# A nanobody against the ribonuclease P protein

The starting design is a 125-residue nanobody modelled on the protein component of ribonuclease P from a bacterium of the Terrabacteria group.

Target sequence: MNKQYRVKRNEDIEAILKKKDSYSNKYFVVYKKENHEANNFRYAISVGKKIGNAVIRNKVKRQLRSAIDSILLPTSKMDVFVVAKKSILDISYAEMVKQLIYMFNKLNIENKGAKL

Starting nanobody: QVQLQESGGGLVQPGGSLRLSCAASGLTFSDKSMGWFRQAPGKEREFVAMISRSGGSTDYADSVKGRFTISRDNGKNTVYLQMDSLKPEDTAVYYCAAGYGNGEFADYEIFYSSWGQGTQVTVSS

The predicted pose of the binder on its target:
């Protein structure tokens, strides 16, 4: 995972949530906030305890990081928070990437997959 | 400085009742979802209840449904937890939390940026 793209502070996560700018599907919720102070894309991931045990949750986190890293545009001024739902266990990595592109498009978050 | 102060904990017999209060300062209370979490000795902290900022939506852990009622008074910047039909397994430290939790993710602690110090509830004969 690339550290320059991580939202690290609880205050930053709260700021994203306060915007109330989000879209939800069966697999995850995506929250966004324009970030005029940072000059790059940043994101955070949450996988709750009800998704599975620690092994399962860590696998989902790694998959989501890889998926977001594959579609993000580094110069975009956007903070994004992705919260997994249990149904994410029912899809492949390839489908996870497709679903993230769909969600980014619904939220007008610039991404590499917009041309696919 | 955000401060959440719980009160109303104590010792109660099984089948008894307690009402917890949480007074908030240093935040815009009417913009926050409020939650109650609890932690028993040797266990992870667990979700108990959440109330939306307007009070129009609530959510409860299955273990407390029908026995506990969350409410709020935005005029007093206070959230309440009415606990009825208390059982020994309800024994825990109860924490008030403030944030942007919603019904689907009410139990996700990451959605709550501010936490109280906790109040002890002990259910014992």
């Amino acid at each position: 995972m690339n550290k320059q793209y991580r939202v690290k502070r609880n205050e930053d996560i709260e700021a994203i949530l306060k915007k109330k700018d989000s879209y939800s599907n069966k697999y995850f919720v995506v929250y966004k906030k324009e970030n005029h102070e940072a000059n790059n894309f940043r994101y955070a991931i949450s996988v709750g305890k009800k998704i599975g045990n620690a092994v399962i949750r860590n696998k989902v986190k790694r998959q989501l990081r890889s998926a977001i890293d594959s579609i993000l545009l580094p110069t975009s001024k956007m903070d994004v928070f992705v919260v997994a739902k249990k149904s994410i266990l029912d899809i492949s990595y390839a489908e996870m990437v497709k679903q993230l592109i769909y969600m980014f498009n619904k939220l007008n978050i610039e991404n590499k997959g917009a041309k696919l | 400085q955000v401060q959440l102060q719980e009160s109303g904990g104590g010792l109660v017999q099984p089948g008894g009742s307690l009402r917890l209060s949480c007074a908030a300062s240093g935040l815009t209370f009417s913009d926050k979802s409020m939650g109650w979490f609890r932690q028993a000795p040797g266990k992870e902290r667990e979700f108990v209840a959440m109330i939306s900022r307007s009070g129009g939506s609530t959510d409860y852990a299955d273990s407390v449904k029908g026995r506990f009622t969350i409410s709020r008074d935005n005029g007093k910047n206070t959230v309440y937890l009415q606990m009825d039909s208390l059982k020994p397994e309800d024994t825990a430290v109860y924490y008030c939390a403030a944030g942007y939790g919603n019904g689907e993710f009410a139990d996700y602690e990451i959605f709550y940026s501010s936490w109280g110090q906790g109040t002890q509830v002990t259910v014992s004969s």

Residues are numbered sequentially along each chain, without an antibody numbering scheme. Every structure and every change in binding described here comes from computation, not measurement.

The nanobody sits mainly on its CDR3 loop. Its F105, Y108, I110 and F111 cover a patch formed by the target's strand residues V29, Y31, F81 and V83 and helix residues I13 and L17, while its Y100 lies against the target's E14, L17, K18 and K20. Salt bridges join nanobody K32, E44, E104 and D107 to target E14, K49, K85 and K50, respectively.

Each candidate is made from, and compared with, the best design so far, called the template.

## The strand face and nearby loops

F105M, in CDR3, is evaluated for its effect on binding, and the predicted call is unfavorable. The phenylalanine rests on the target's V29, V83 and K85, whereas the methionine candidate cannot be placed reliably. Methionine is also hydrophobic, so the loss suggests that this surface prefers a flat, rigid ring to a flexible chain. The template keeps F105.

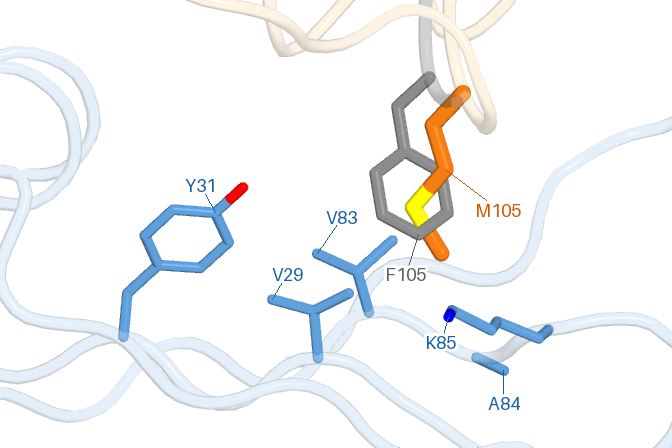
F105M beside target V29, Y31, V83 and K85, with the old side chain gray, the new one orange and target residues blue. In every panel, a dashed line is a polar contact in that particular model; the discussion ignores those that don't recur across predictions.

If we introduce S57I and Y108E together, the model shows steady binding. Position 57, in CDR2, makes no lasting contact as either residue. In CDR3, Y108 packs against the target's G48 and V83 and hydrogen-bonds to the backbone of A84. Glutamate keeps the G48 contact and trades the others for a hydrogen bond to target S46. The exchange appears roughly even, and neither mutation is kept.

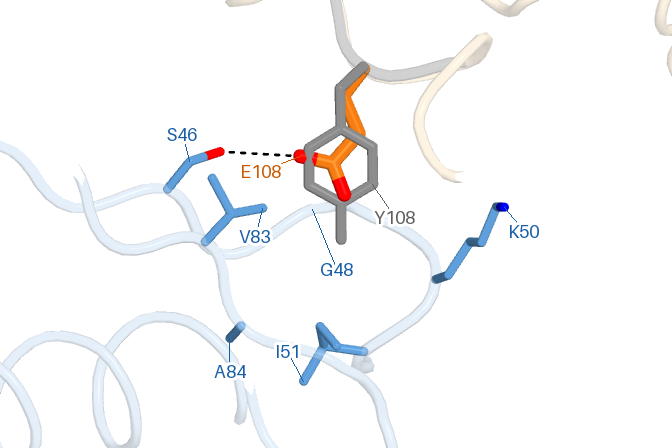
Y108E near target S46, G48, V83 and A84.

The modelled interface after D31E, in CDR1, is plausibly as stable as before. Neither acid holds a steady contact with the target here, so the extra methylene has little to act on. The template is unchanged.

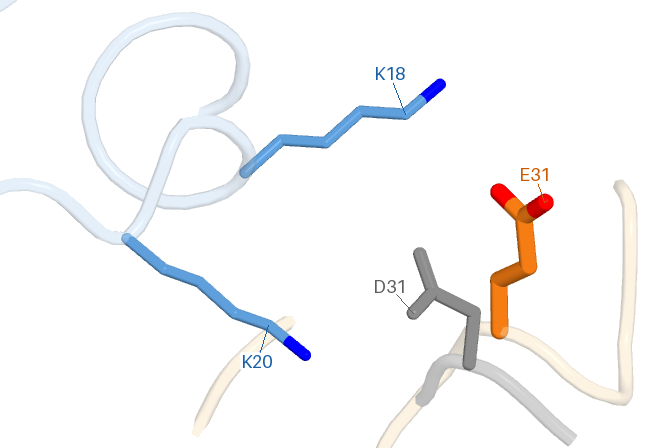
D31E with target K18 and K20.

For Y108N, the computed call is favorable. Asparagine gives up the tyrosine's contacts with target G48, V83 and A84 and hydrogen-bonds to S46 on a target strand. Glutamate reached S46 too without an overall gain, so that bond is probably only part of the explanation. A short, neutral amide may fit this spot more comfortably than a large ring or a longer, charged chain. N108 enters the template.

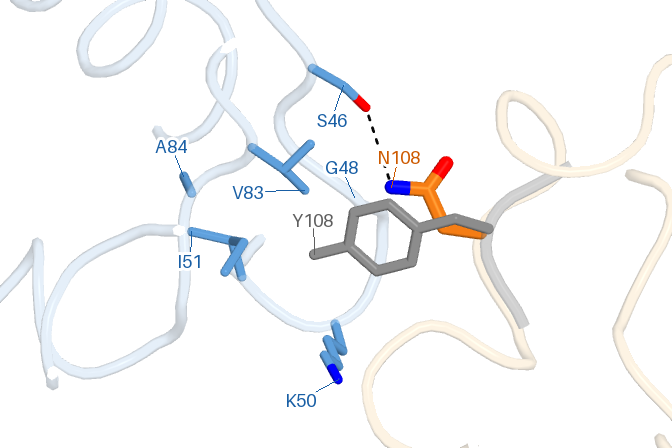
Y108N among target S46, G48, V83 and A84.

If we combine D31E, F105E, I110L and F111T, we see much looser predicted binding, and the nanobody has no dependable placement. In the template, F105 covers target V29, V83 and K85, I110 meets I13 and F81, and F111 lies on L17, Y31 and V83. Replacing both rings with polar side chains probably strips much of the cover from this hydrophobic patch, though the blame cannot be divided among the mutations. All are discarded.

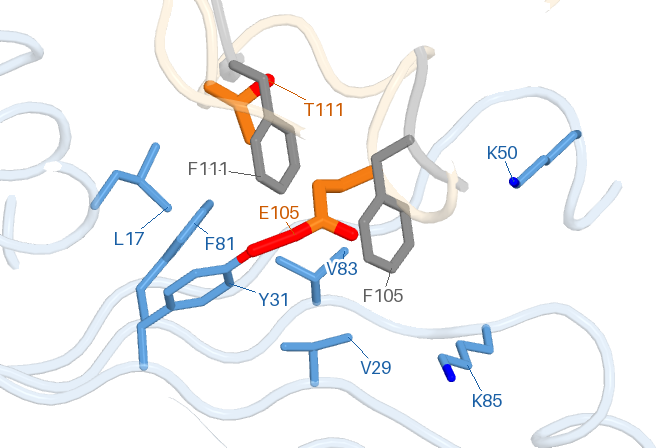
F105E and F111T over target L17, V29, Y31, F81, V83 and K85.

## The helix at E14 and the charged rim

The predicted interface after K32H, G56D, G103K and S113G is plausibly more stable. Nanobody K32, in CDR1, loses its salt bridge to target E14, and S113, in CDR3, loses its hydrogen bond and packing with the same glutamate. Their replacements only graze it. Positions 56 in CDR2 and 103 in CDR3 have no stable target contact before or after. The contacts do not explain the gain, and no single mutation can claim it. All four pass into the template.

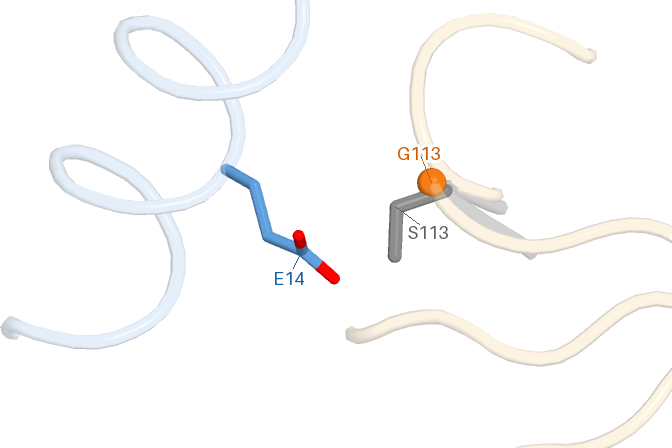
S113G next to target E14.

R53L, D59E, F111W and G113R are evaluated together, and the predicted call is strongly unfavorable. The template's CDR2 holds R53 near the like-charged target K20, with D59 just brushing K50, while G113 grazes E14. The candidate yields no trustworthy pose, so we cannot tell whether easing that repulsion or offering E14 an arginine achieves anything. Tryptophan may be too bulky for the space F111 fills against target L17, Y31 and V83, but it is not tested alone. The template stands.

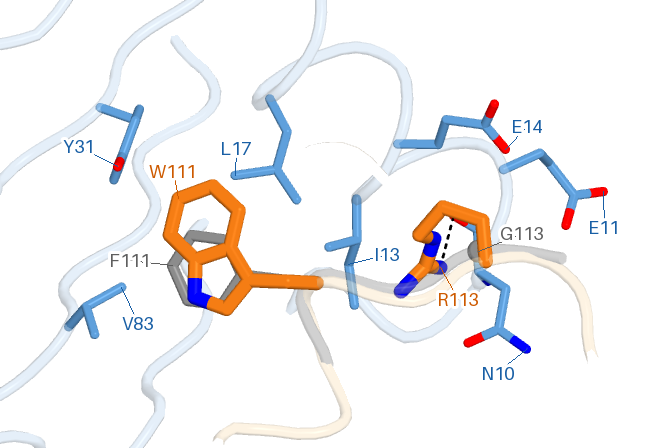
F111W and G113R with target I13, E14, L17, Y31 and V83.

If we introduce R53K, D59N, D107N and G113D, the model gives far looser binding and no settled arrangement of the two proteins. Lysine preserves the positive charge that sat near target K20. The two asparagines remove negative charges near target K50, which D107 packs against and D59 lightly touches, and the new aspartate adds one where G113 lay near target E14. Poorer charge matching is a reasonable inference, although the cause is not isolated. None of these mutations is kept.

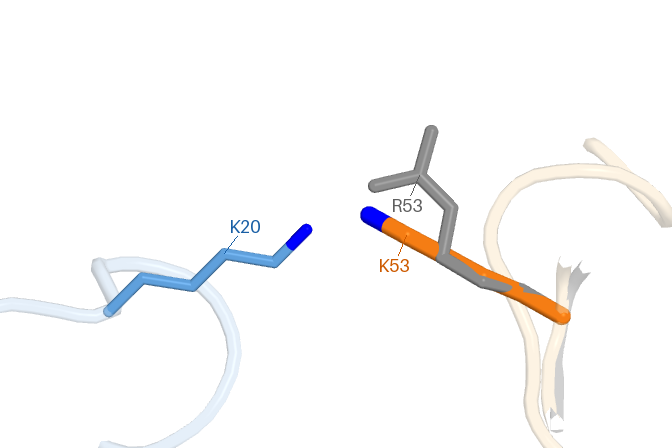
R53K near target K20, with the variant laid onto the earlier design's pose.

## CDR3 over the central patch

With F105E and N108L, the computed interface is plausibly much less stable. The template's ring on target V29, V83 and K85 becomes a carboxylate, and its hydrogen bond partner for S46 becomes a hydrocarbon. No reliable pose emerges. Each site seems to receive chemistry that suits it poorly, and either mutation could be responsible. The template keeps F105 and N108.

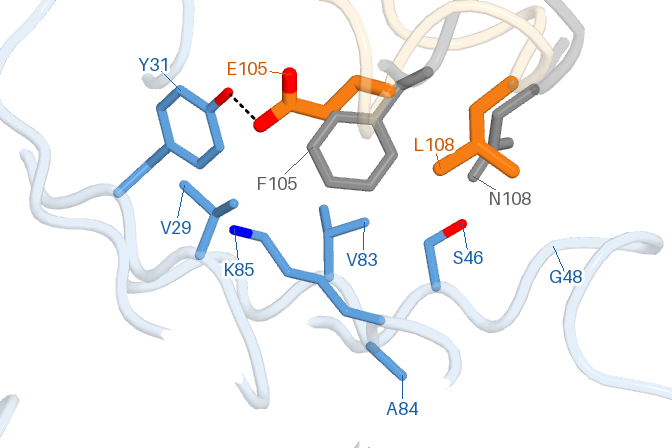
F105E and N108L with target V29, S46, G48, V83 and K85.

For F111I alone, the predicted call is strongly unfavorable. Isoleucine still touches target L17 and picks up F81, but it loses Y31 and V83. Other parts of the loop respond: nanobody F105 leaves target V29 and K85 for Y31, and nanobody D107 gains hydrogen bonds to the backbone of target K49 and K50. The new bonds evidently do not compensate, which suggests that the ring at 111 both fills the patch and keeps its neighbors in position. F111 stays.

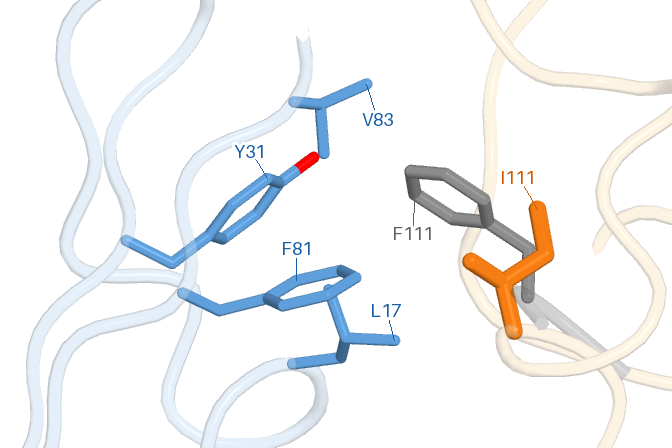
F111I against target L17, Y31, F81 and V83.

## CDR1 and CDR3 around E14

If we introduce H32K and G101A, we see tighter predicted binding. Where histidine only skimmed target E14, lysine restores the starting design's salt bridge. Position 101, in CDR3, has no persistent target contact as either residue, though alanine could stiffen the loop. The salt bridge is the visible change, but the pair shares the credit, and both join the template.

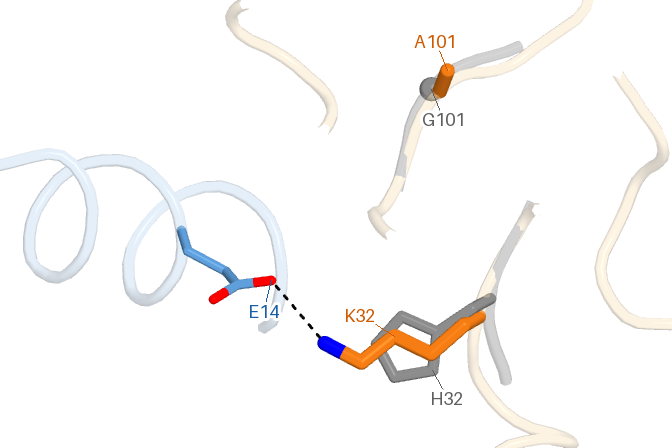
H32K and G101A with target E14.

The modelled interface after F111L is plausibly less stable. Like isoleucine, leucine contacts target L17 and F81 while giving up Y31 and V83. The penalty is milder but still clear. Hydrophobicity alone seems insufficient here, and the reach and flat face of phenylalanine probably matter. The template retains F111.

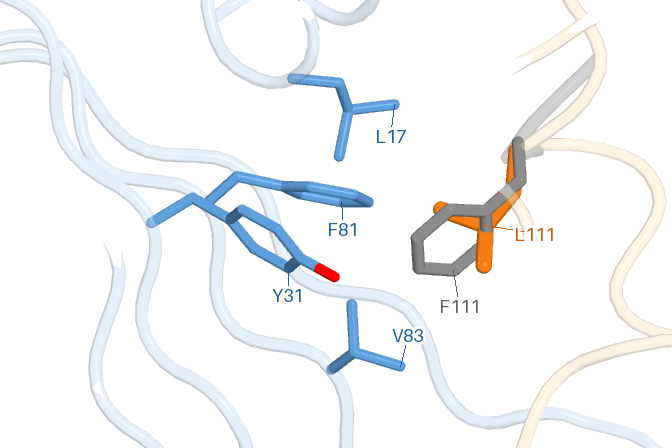
F111L amid target L17, Y31, F81 and V83.

## Polar contacts at S46, K85 and E14

N108G is evaluated next, and the computed call is strongly unfavorable. Removing the side chain removes its hydrogen bond to target S46, and the candidate has no convincing pose. Glycine may also loosen the loop. The earlier gain from asparagine therefore seems to involve more than relief from the tyrosine's bulk. N108 remains in the template.

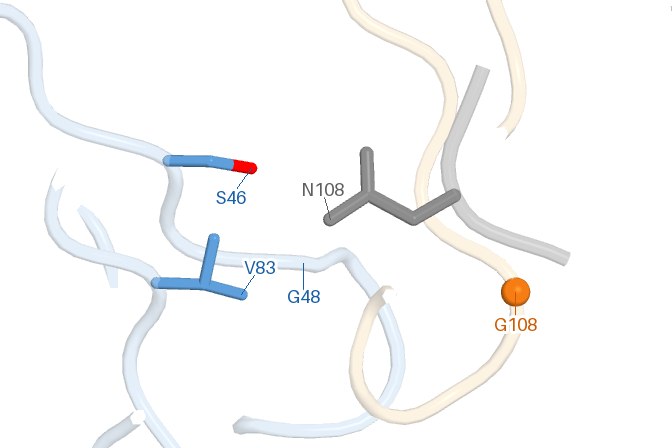
N108G beside target S46, G48 and V83.

If we pair R53L with E104R, the prediction is much looser binding. Leucine takes away the positive charge near target K20 and makes no steady contact of its own. In CDR3, E104 forms a salt bridge with target K85. Arginine still packs there but sets positive against positive, and the neighboring nanobody F105 loses its own contact with K85. The charge reversal is the likelier cause, although R53L is never tested separately. Both are dropped.

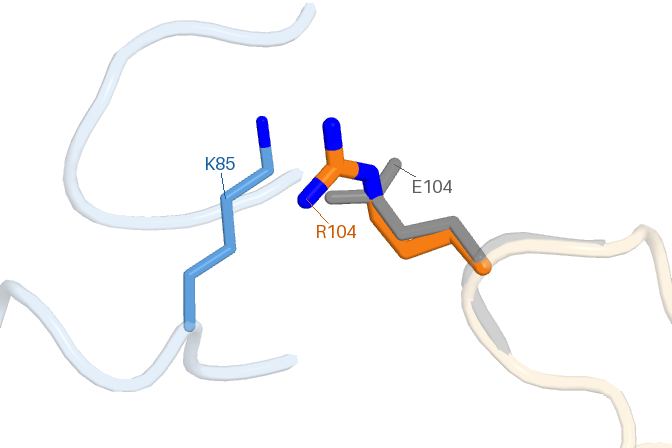
E104R next to target K85.

The predicted interface after K32R is plausibly as stable as before. Arginine forms a salt bridge with target E14 just as lysine does, so either long, positive side chain appears to serve. The template keeps its lysine.

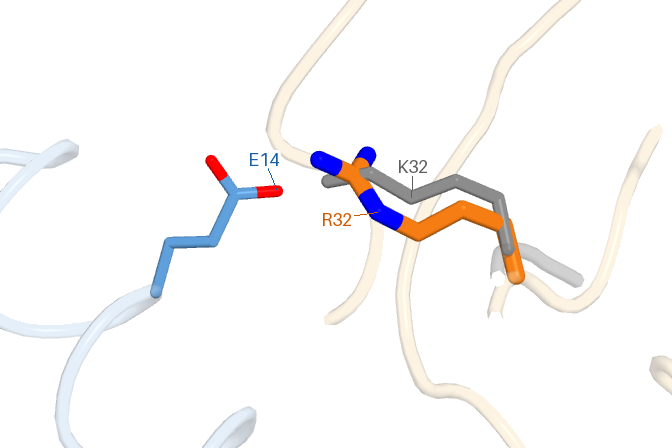
K32R facing target E14.

## What the target asks of a binder

The best design overall is the template established by H32K and G101A: QVQLQESGGGLVQPGGSLRLSCAASGLTFSDKSMGWFRQAPGKEREFVAMISRSGDSTDYADSVKGRFTISRDNGKNTVYLQMDSLKPEDTAVYYCAAGYANKEFADNEIFYGSWGQGTQVTVSS

It differs from the start by G56D, G101A, G103K, Y108N and S113G, with K32 back in place. Its predicted binding is far better than the starting design's, and its interface is modelled with confidence. That model also shows a salt bridge from nanobody D31 to target K20 and a backbone hydrogen bond from nanobody R45 to target K49.

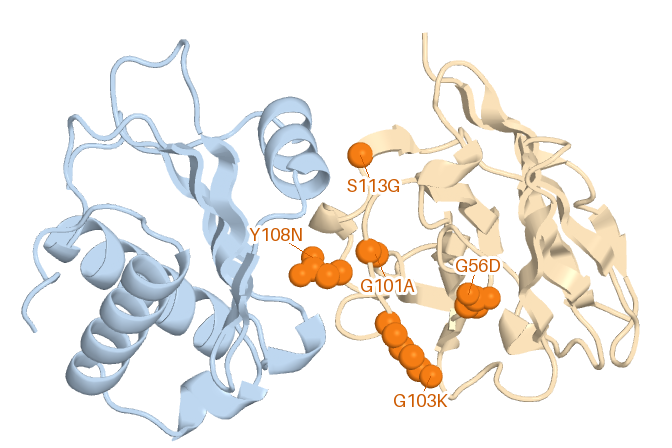
The final complex, with the target pale blue, the nanobody pale orange and side chains that differ from the start as orange spheres.

The predictions favor a CDR3 that lays phenylalanines at 105 and 111 across the target's L17, V29, Y31 and V83. Nanobody Y100 and I110 extend that packing, although neither is varied alone. At 108, they favor a short, neutral hydrogen-bonding side chain directed at target S46, with asparagine the best of those tried.

Around this core, the favored design matches charges. It has lysine at 32 for target E14, with arginine about as good, and acids at 44, 104 and 107 for target K49, K85 and K50. The support for the acids is less direct, since 44 is never mutated and the other two change only alongside other mutations.

The predictions argue against replacing either phenylalanine, even with an aliphatic hydrophobic residue, and against removing the side chain at 108. More tentatively, they also warn against a positive charge at 104 facing the target's K85.